Engineer: The target is acylphosphatase from Bacillaceae: MNIRIHLKMKGHVQGVGFRQFTQLTAIEYGLTGWVRNCEDGSVEVEVEGPKPRVDTFVSTLRKGPHRFSHVDSVEIAHKSALENDKQFKIQH

The starting nanobody, numbered sequentially along its chain, is: EVQLVESGGGLVQPGGSLRLSCAASGRTSSTYAMGWFRQAPGQEREFVALIFLRGGITDYSDSAKGRFTISRDNAKNTVYLQMNSLKPEDTGVYFCAAKESIDGAKEYWGQGTQVTVSS

In silico complex, binder last:
């Protein structure tokens, strides 16, 4: 069953390759959605696909692209509707 | 196992340029990403630049953007860091790193190459 979630990720997540890591992780797991940097220093993600793959995606993102990035917290909200995105995009 | 050997460091004047090289050997076929990190005396090692080998997508720290370029020579399993407009603040040991898989914790590190920017 496909789900869609919204993530707000806080920590040392900007300027460390995090958005590109997120996009490639989504592609690897066959997921769609988007990622962007927020003005408050956080990274915002919406991701859609099979629940097991979405769960693994979140786990992978918590680890980050390298040991010098650091995810302090993740706020997760489940969306009531799918958007049926065709790809995973980096938004500015 | 992946082995990383950095080269190209040295002493330059402010405003100068250097090109660092990182040669990767061993089991490189599963390498997901390579990058450059630096450490000044008395400071923590910090991210400089990253290249994802699938697709060649790059990213940079704020201090590197516009001055440094990371690139890859696929034929030589070598990653470069072209450093332009160097500043004294860029002084430090530059380490090459490689990450084996997108979801794994395995990271490999070189021994570092010294970059000194001083008049």
């Amino acid at each position: 069953m496909n789900i869609r979630i919204h993530l707000k990720m806080k920590g040392h997540v900007q300027g460390v390759g995090f958005r590109q890591f997120t996009q490639l992780t989504a592609i690897e797991y066959g997921l769609t959605g988007w990622v962007r940097n927020c003005e408050d220093g956080s990274v915002e993600v919406e991701v859609e696909g099979p629940k097991p793959r979405v769960d693994t995606f979140v786990s992978t993102l918590r680890k980050g692209p390298h040991r010098f990035s650091h995810v302090d917290s993740v706020e997760i909200a489940h969306k009531s509707a799918l958007e049926n995105d065709k790809q995973f995009k980096i938004q500015h | 196992e992946v082995q990383l050997v950095e080269s190209g460091g040295g002493l330059v004047q402010p405003g100068g340029s250097l090109r660092l090289s990182c040669a990767a050997s061993g089991r490189t076929s599963s390498t997901y990403a390579m990058g450059w990190f630096r450490q000044a005396p008395g400071q923590e090692r910090e991210f400089v630049a990253l290249i994802f080998l699938r697709g060649g997508i790059t990213d940079y720290s704020d201090s590197a953007k516009g001055r440094f370029t990371i690139s890859r020579d696929n034929a030589k399993n070598t990653v470069y860091l072209q450093m332009n407009s160097l500043k004294p603040e860029d002084t430090g040991v530059y380490f090459c790193a490689a990450k084996e898989s997108i979801d794994g914790a395995k990271e490999y590190w070189g021994q570092g190459t010294q970059v000194t920017v001083s008049s």

Analyst: All structures and effects described here are computed predictions, not measurements.

Engineer: Does the nanobody bind the target better with I102->V in its CDR3?

Analyst: No, it is predicted to bind worse, so the starting design stays. Valine is a carbon shorter, but neither version has a reliable placement on the target, so contacts cannot explain the loss.

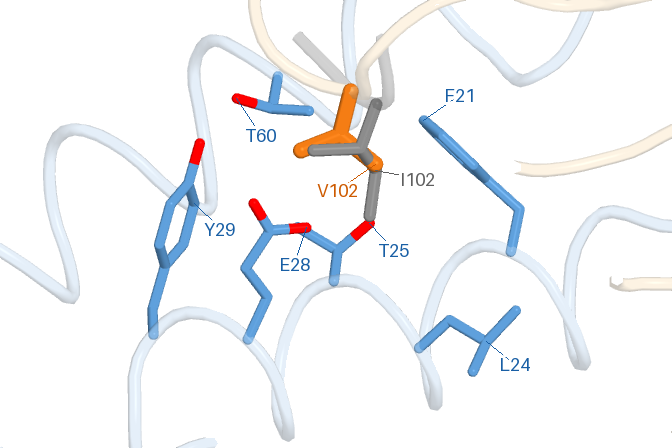
Binder I102->V by target F21, L24, T25 and E28, with the old side chain gray, the new one orange and target residues blue. In every panel, a dashed line is a polar contact in that particular model; only those that persist from model to model count as bonds in the text.

Engineer: Might the mutant with Y32->F in CDR1 and D59->W in CDR2 bind more poorly?

Analyst: No, binding should be similar, and neither mutation is kept. Removing a hydroxyl and swapping an acid for a large ring leaves the binding mode uncertain.

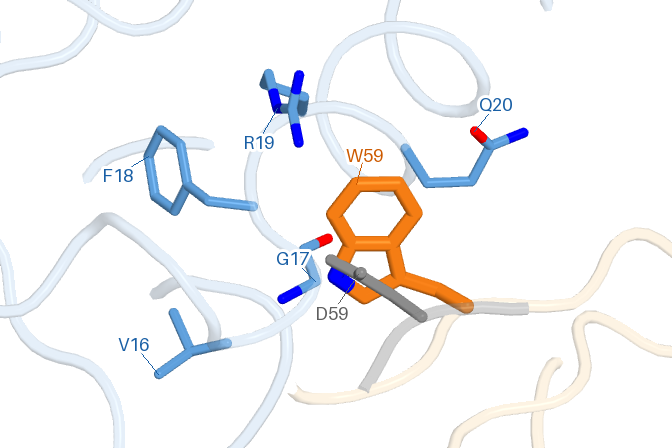
Binder D59->W by target V16 through Q20.

Engineer: What is the expected outcome of Y32->H with I57->T in CDR2?

Analyst: Binding is likely impaired, so both are dropped. Both side chains become smaller and more polar, but there are no trustworthy contacts to interpret.

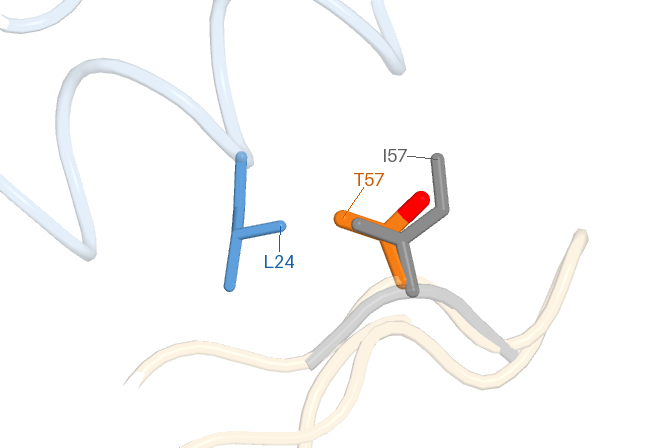
Binder I57->T by target L24, with the old binder overlaid on the new pose.

Engineer: Would R54->L in CDR2 with E107->H in CDR3 change binding?

Analyst: Yes, it should be weaker, and the starting design remains the current lead. Two charged side chains are replaced, but with neither complex well defined, the cause is unclear.

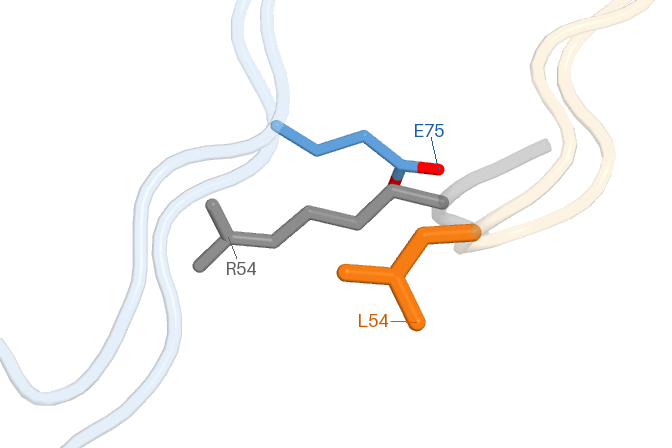
Binder R54->L by target E75, with the old binder overlaid on the new pose.

Engineer: How would you describe the impact of A33->Y in CDR1?

Analyst: Negligible, most likely. Where alanine has no dependable placement, tyrosine rests against target P65 and hydrogen-bonds to its backbone. These contacts bring no clear predicted gain, and alanine stays.

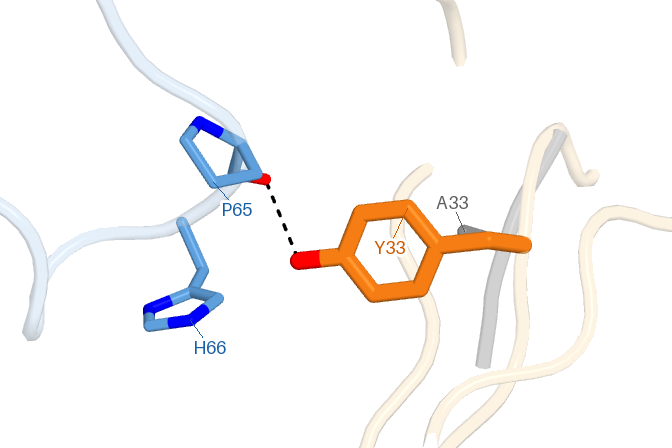
Binder A33->Y by target P65 and H66.

Engineer: Does the nanobody bind better with D59->N?

Analyst: Yes, better binding is predicted, and this becomes the current lead. The complex is now well defined, with N59 lying against target G17 and Q20 and hydrogen-bonding to Q20 and the G17 backbone. Asparagine keeps aspartate's size but is neutral and can donate hydrogen bonds, which probably suits this spot.

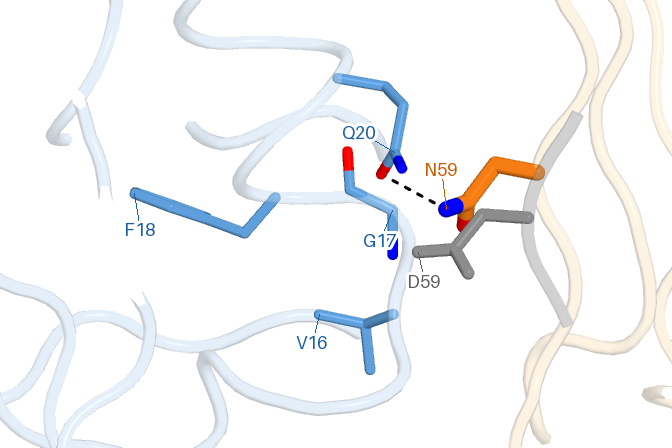
Binder D59->N by target V16, G17, F18 and Q20.

Engineer: Might R54->H with I102->L bind more poorly?

Analyst: Yes, far poorer binding is expected, so neither is kept. In the current lead, R54 forms a salt bridge with target E28, and I102 sits against the target helix at F21, L24, T25 and E28. The mutant no longer docks convincingly. The lost charge, the altered branching or both could be responsible.

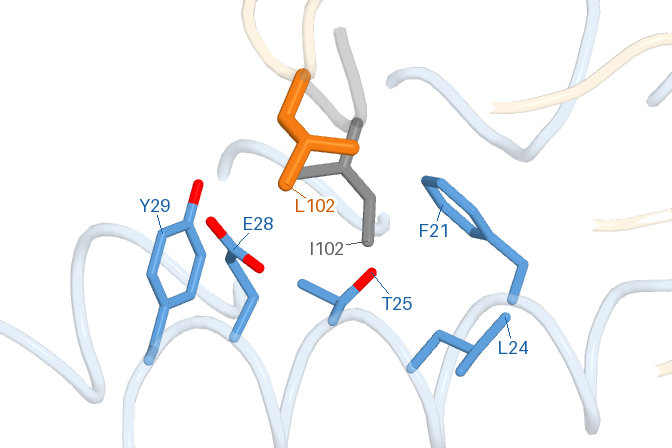
Binder I102->L by target F21, L24, T25 and E28, with the mutant overlaid on the earlier pose.

Engineer: What do you expect from N59->H with K99->G in CDR3?

Analyst: Binding is likely much impaired, and both are discarded. N59 has its hydrogen bonds to target G17 and Q20, while K99 only grazes target G64, P65 and H66. The mutant's placement is uncertain. Histidine may fit poorly, or glycine may loosen CDR3.

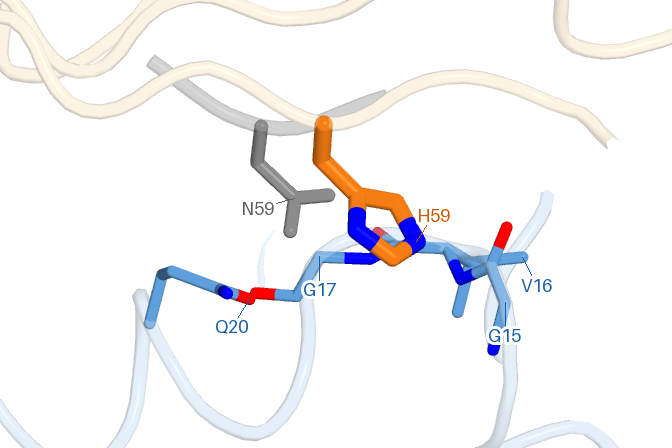
Binder N59->H by target G15, V16, G17 and Q20.

Engineer: Would A105->D in CDR3 make the nanobody bind any differently?

Analyst: Yes, more strongly in the prediction, so it is kept. Alanine makes no consistent contact, and aspartate only brushes target K63, though their opposite charges may help. The nanobody also shifts: its Y32 meets target E28, E44 meets target H12, and F47 trades packing against target G15 for a backbone hydrogen bond. Its F37 and F52 lose target F68 and Q20, respectively. The gain may therefore be indirect.

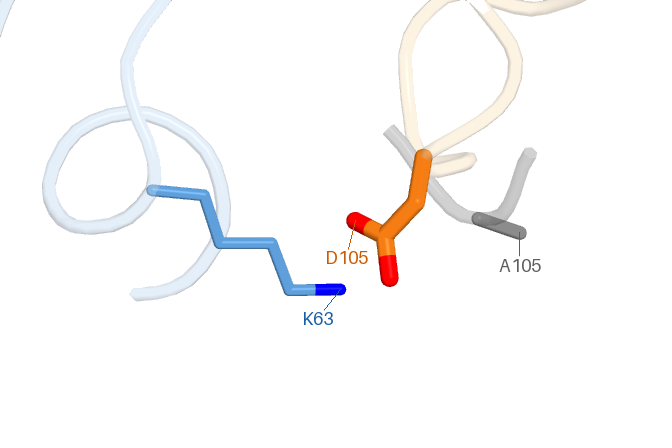
Binder A105->D by target K63.

Engineer: What is the impact of Y32->F alone?

Analyst: Negative, most likely, so tyrosine stays. Y32 touches target L24 and E28 and hydrogen-bonds to E28, whereas phenylalanine touches F21 and L24. The nanobody shifts, losing the backbone bond to target G15 and the contact with H12. The hydroxyl seems to help hold this particular arrangement.

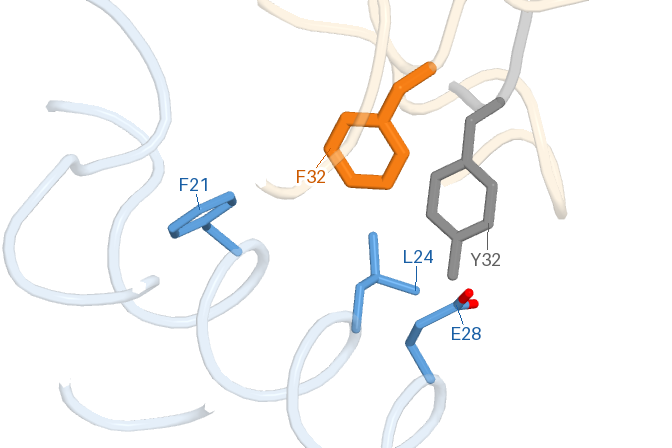
Binder Y32->F by target F21, L24 and E28.

Engineer: Does the current lead bind better with I102->V?

Analyst: No, it is predicted to bind far worse, and isoleucine stays. I102 spans target F21, L24, T25 and E28, while the valine mutant has no reliable placement. Trimming the side chain may leave too little hold on that helix.

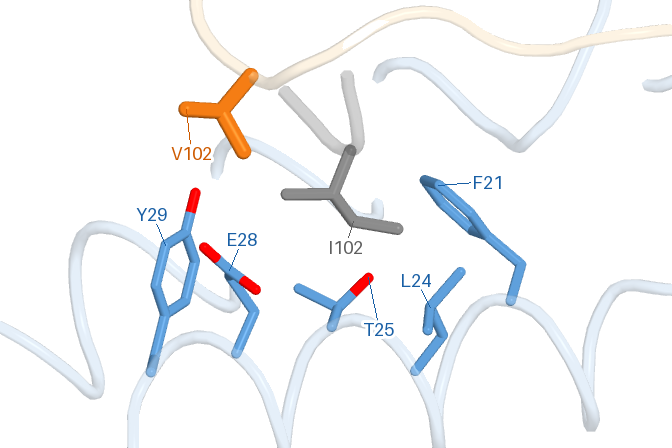
Binder I102->V by target F21, L24, T25 and E28, with the mutant overlaid on the earlier pose.

Engineer: Might I102->V together with G55->Y in CDR2 bind more poorly?

Analyst: No, it should bind better, and both join the current lead. V102 keeps target L24, T25 and E28 but loses F21. Y55 reaches target I27, where glycine makes no lasting contact. Since valine alone fares badly in the same background, the credit goes to tyrosine, whose ring plausibly adds another hold on the helix.

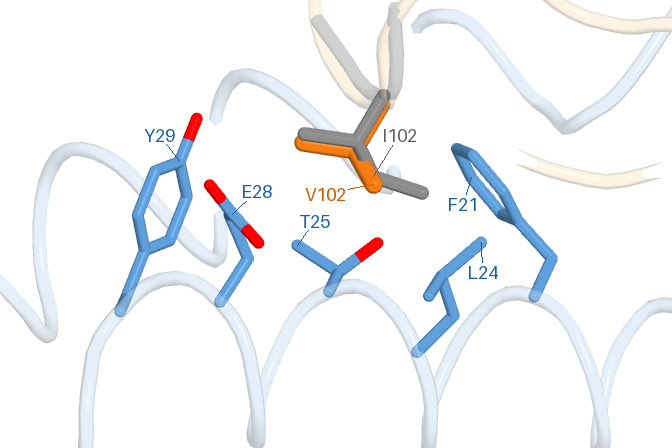
Binder I102->V by target F21, L24, T25, E28 and Y29.

Engineer: What is the expected outcome of V102->R?

Analyst: Binding is likely much impaired, so valine stays. Arginine keeps target T25 and E28 and reaches F21 and T60, but loses L24. The nanobody shifts, and its Y32 loses the hydrogen bond to target E28. A long, charged side chain seems ill suited to this partly hydrophobic patch.

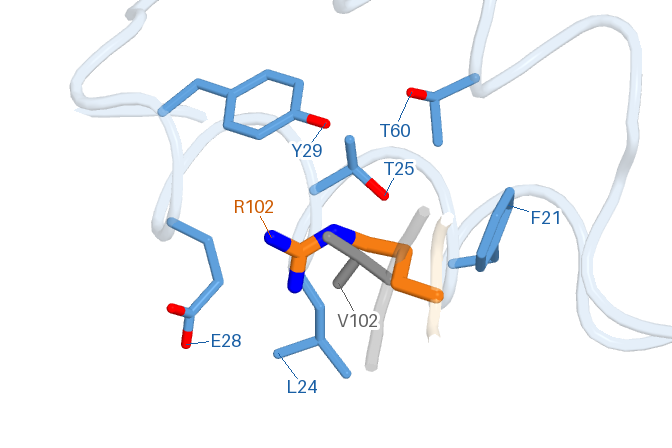
Binder V102->R by target F21, L24, T25, E28 and T60.

Engineer: Would Y32->F with F52->V in CDR2 change binding?

Analyst: Yes, it should be stronger, and both are carried forward. Both positions still touch target L24, and binder L50 now joins them, although target E28 loses its hydrogen bond from Y32 and its salt bridge with R54. The smaller valine may let the surfaces fit more closely. However, the current lead has changed since Y32->F appeared alone, so neither mutation can take sole credit.

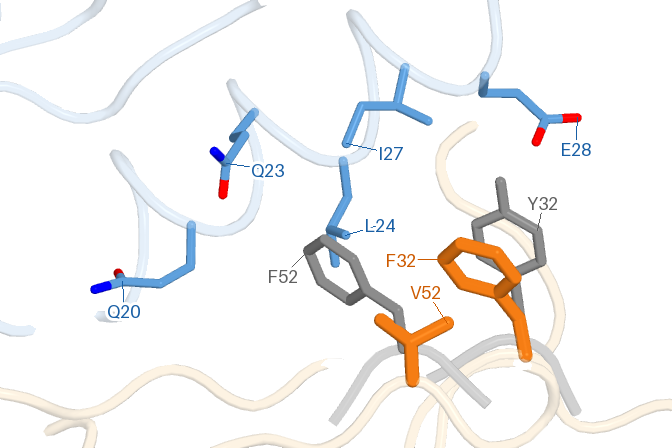
Binder Y32->F and F52->V by target Q20, Q23, L24, I27 and E28.

Engineer: How would you describe the impact of T31->I with A33->P, both in CDR1?

Analyst: Positive, most likely, and both are kept. Position 31 makes no regular contact either way, but proline, unlike alanine, rests against target L24. Binder R54 regains its salt bridge with target E28, and Y55 picks up contact with I27 and a hydrogen bond to E28. Proline may stiffen the loop helpfully, though the two effects cannot be separated.

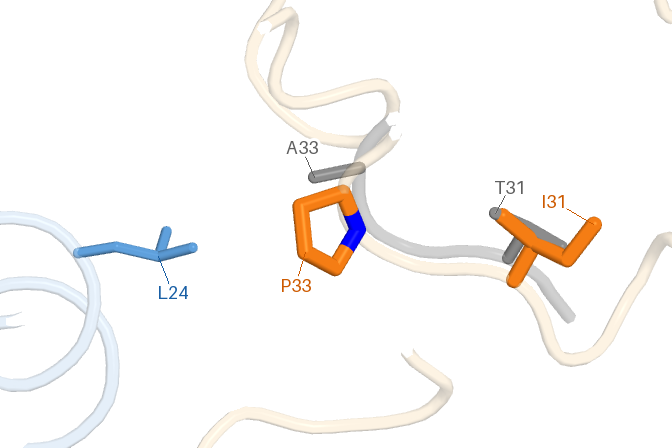
Binder A33->P and T31->I, shown with target L24.

Engineer: Does the nanobody bind better with V102->F?

Analyst: No, far worse binding is predicted, so valine stays. Phenylalanine touches the same target residues, L24, T25 and E28, but binder F32, P33 and Y55 lose contact with target E28, L24 and I27, respectively. The bulky ring may prop the neighboring loops off the helix.

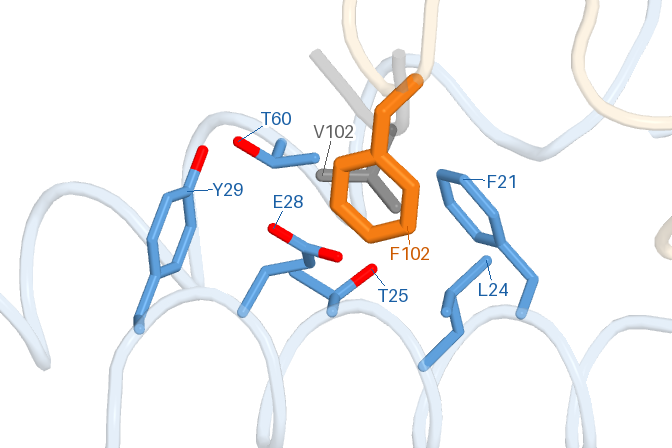
Binder V102->F by target F21, L24, T25 and E28.

Engineer: Which design is best overall?

Analyst: The one carrying T31->I, Y32->F, A33->P, F52->V, G55->Y, D59->N, I102->V and A105->D. It has a confidently modelled interface and is predicted to bind far better than the start: EVQLVESGGGLVQPGGSLRLSCAASGRTSSIFPMGWFRQAPGQEREFVALIVLRYGITNYSDSAKGRFTISRDNAKNTVYLQMNSLKPEDTGVYFCAAKESVDGDKEYWGQGTQVTVSS

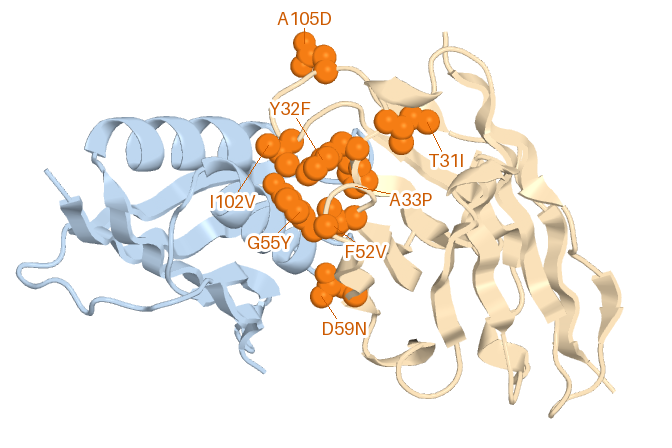
The final complex, with the target pale blue, the binder pale orange and the mutated side chains as orange spheres.

Engineer: What does this target want from a binder?

Analyst: The predictions favor close hydrophobic packing around target L24, supplied by binder F32, P33, V52, Y55 and V102. Target E28 takes polar partners, a salt bridge from R54 and a hydrogen bond from Y55, whose ring also covers target I27. A small neutral amide is favored at binder position 59, beside target Q20, and aspartate over alanine at 105.

The target's loops engage the framework and CDR3. Binder F47 pairs with the backbone of target G15, K99 bonds to the backbone of target P65, E107 forms a salt bridge with target R67, and W109 covers target H66 through F68, though no mutant isolates their contributions.

The predictions disfavor bulky or positively charged residues at binder position 102, and favor valine there only with Y55 present. Replacing R54, K99 or E107 also looks risky, although that evidence comes only from paired mutations.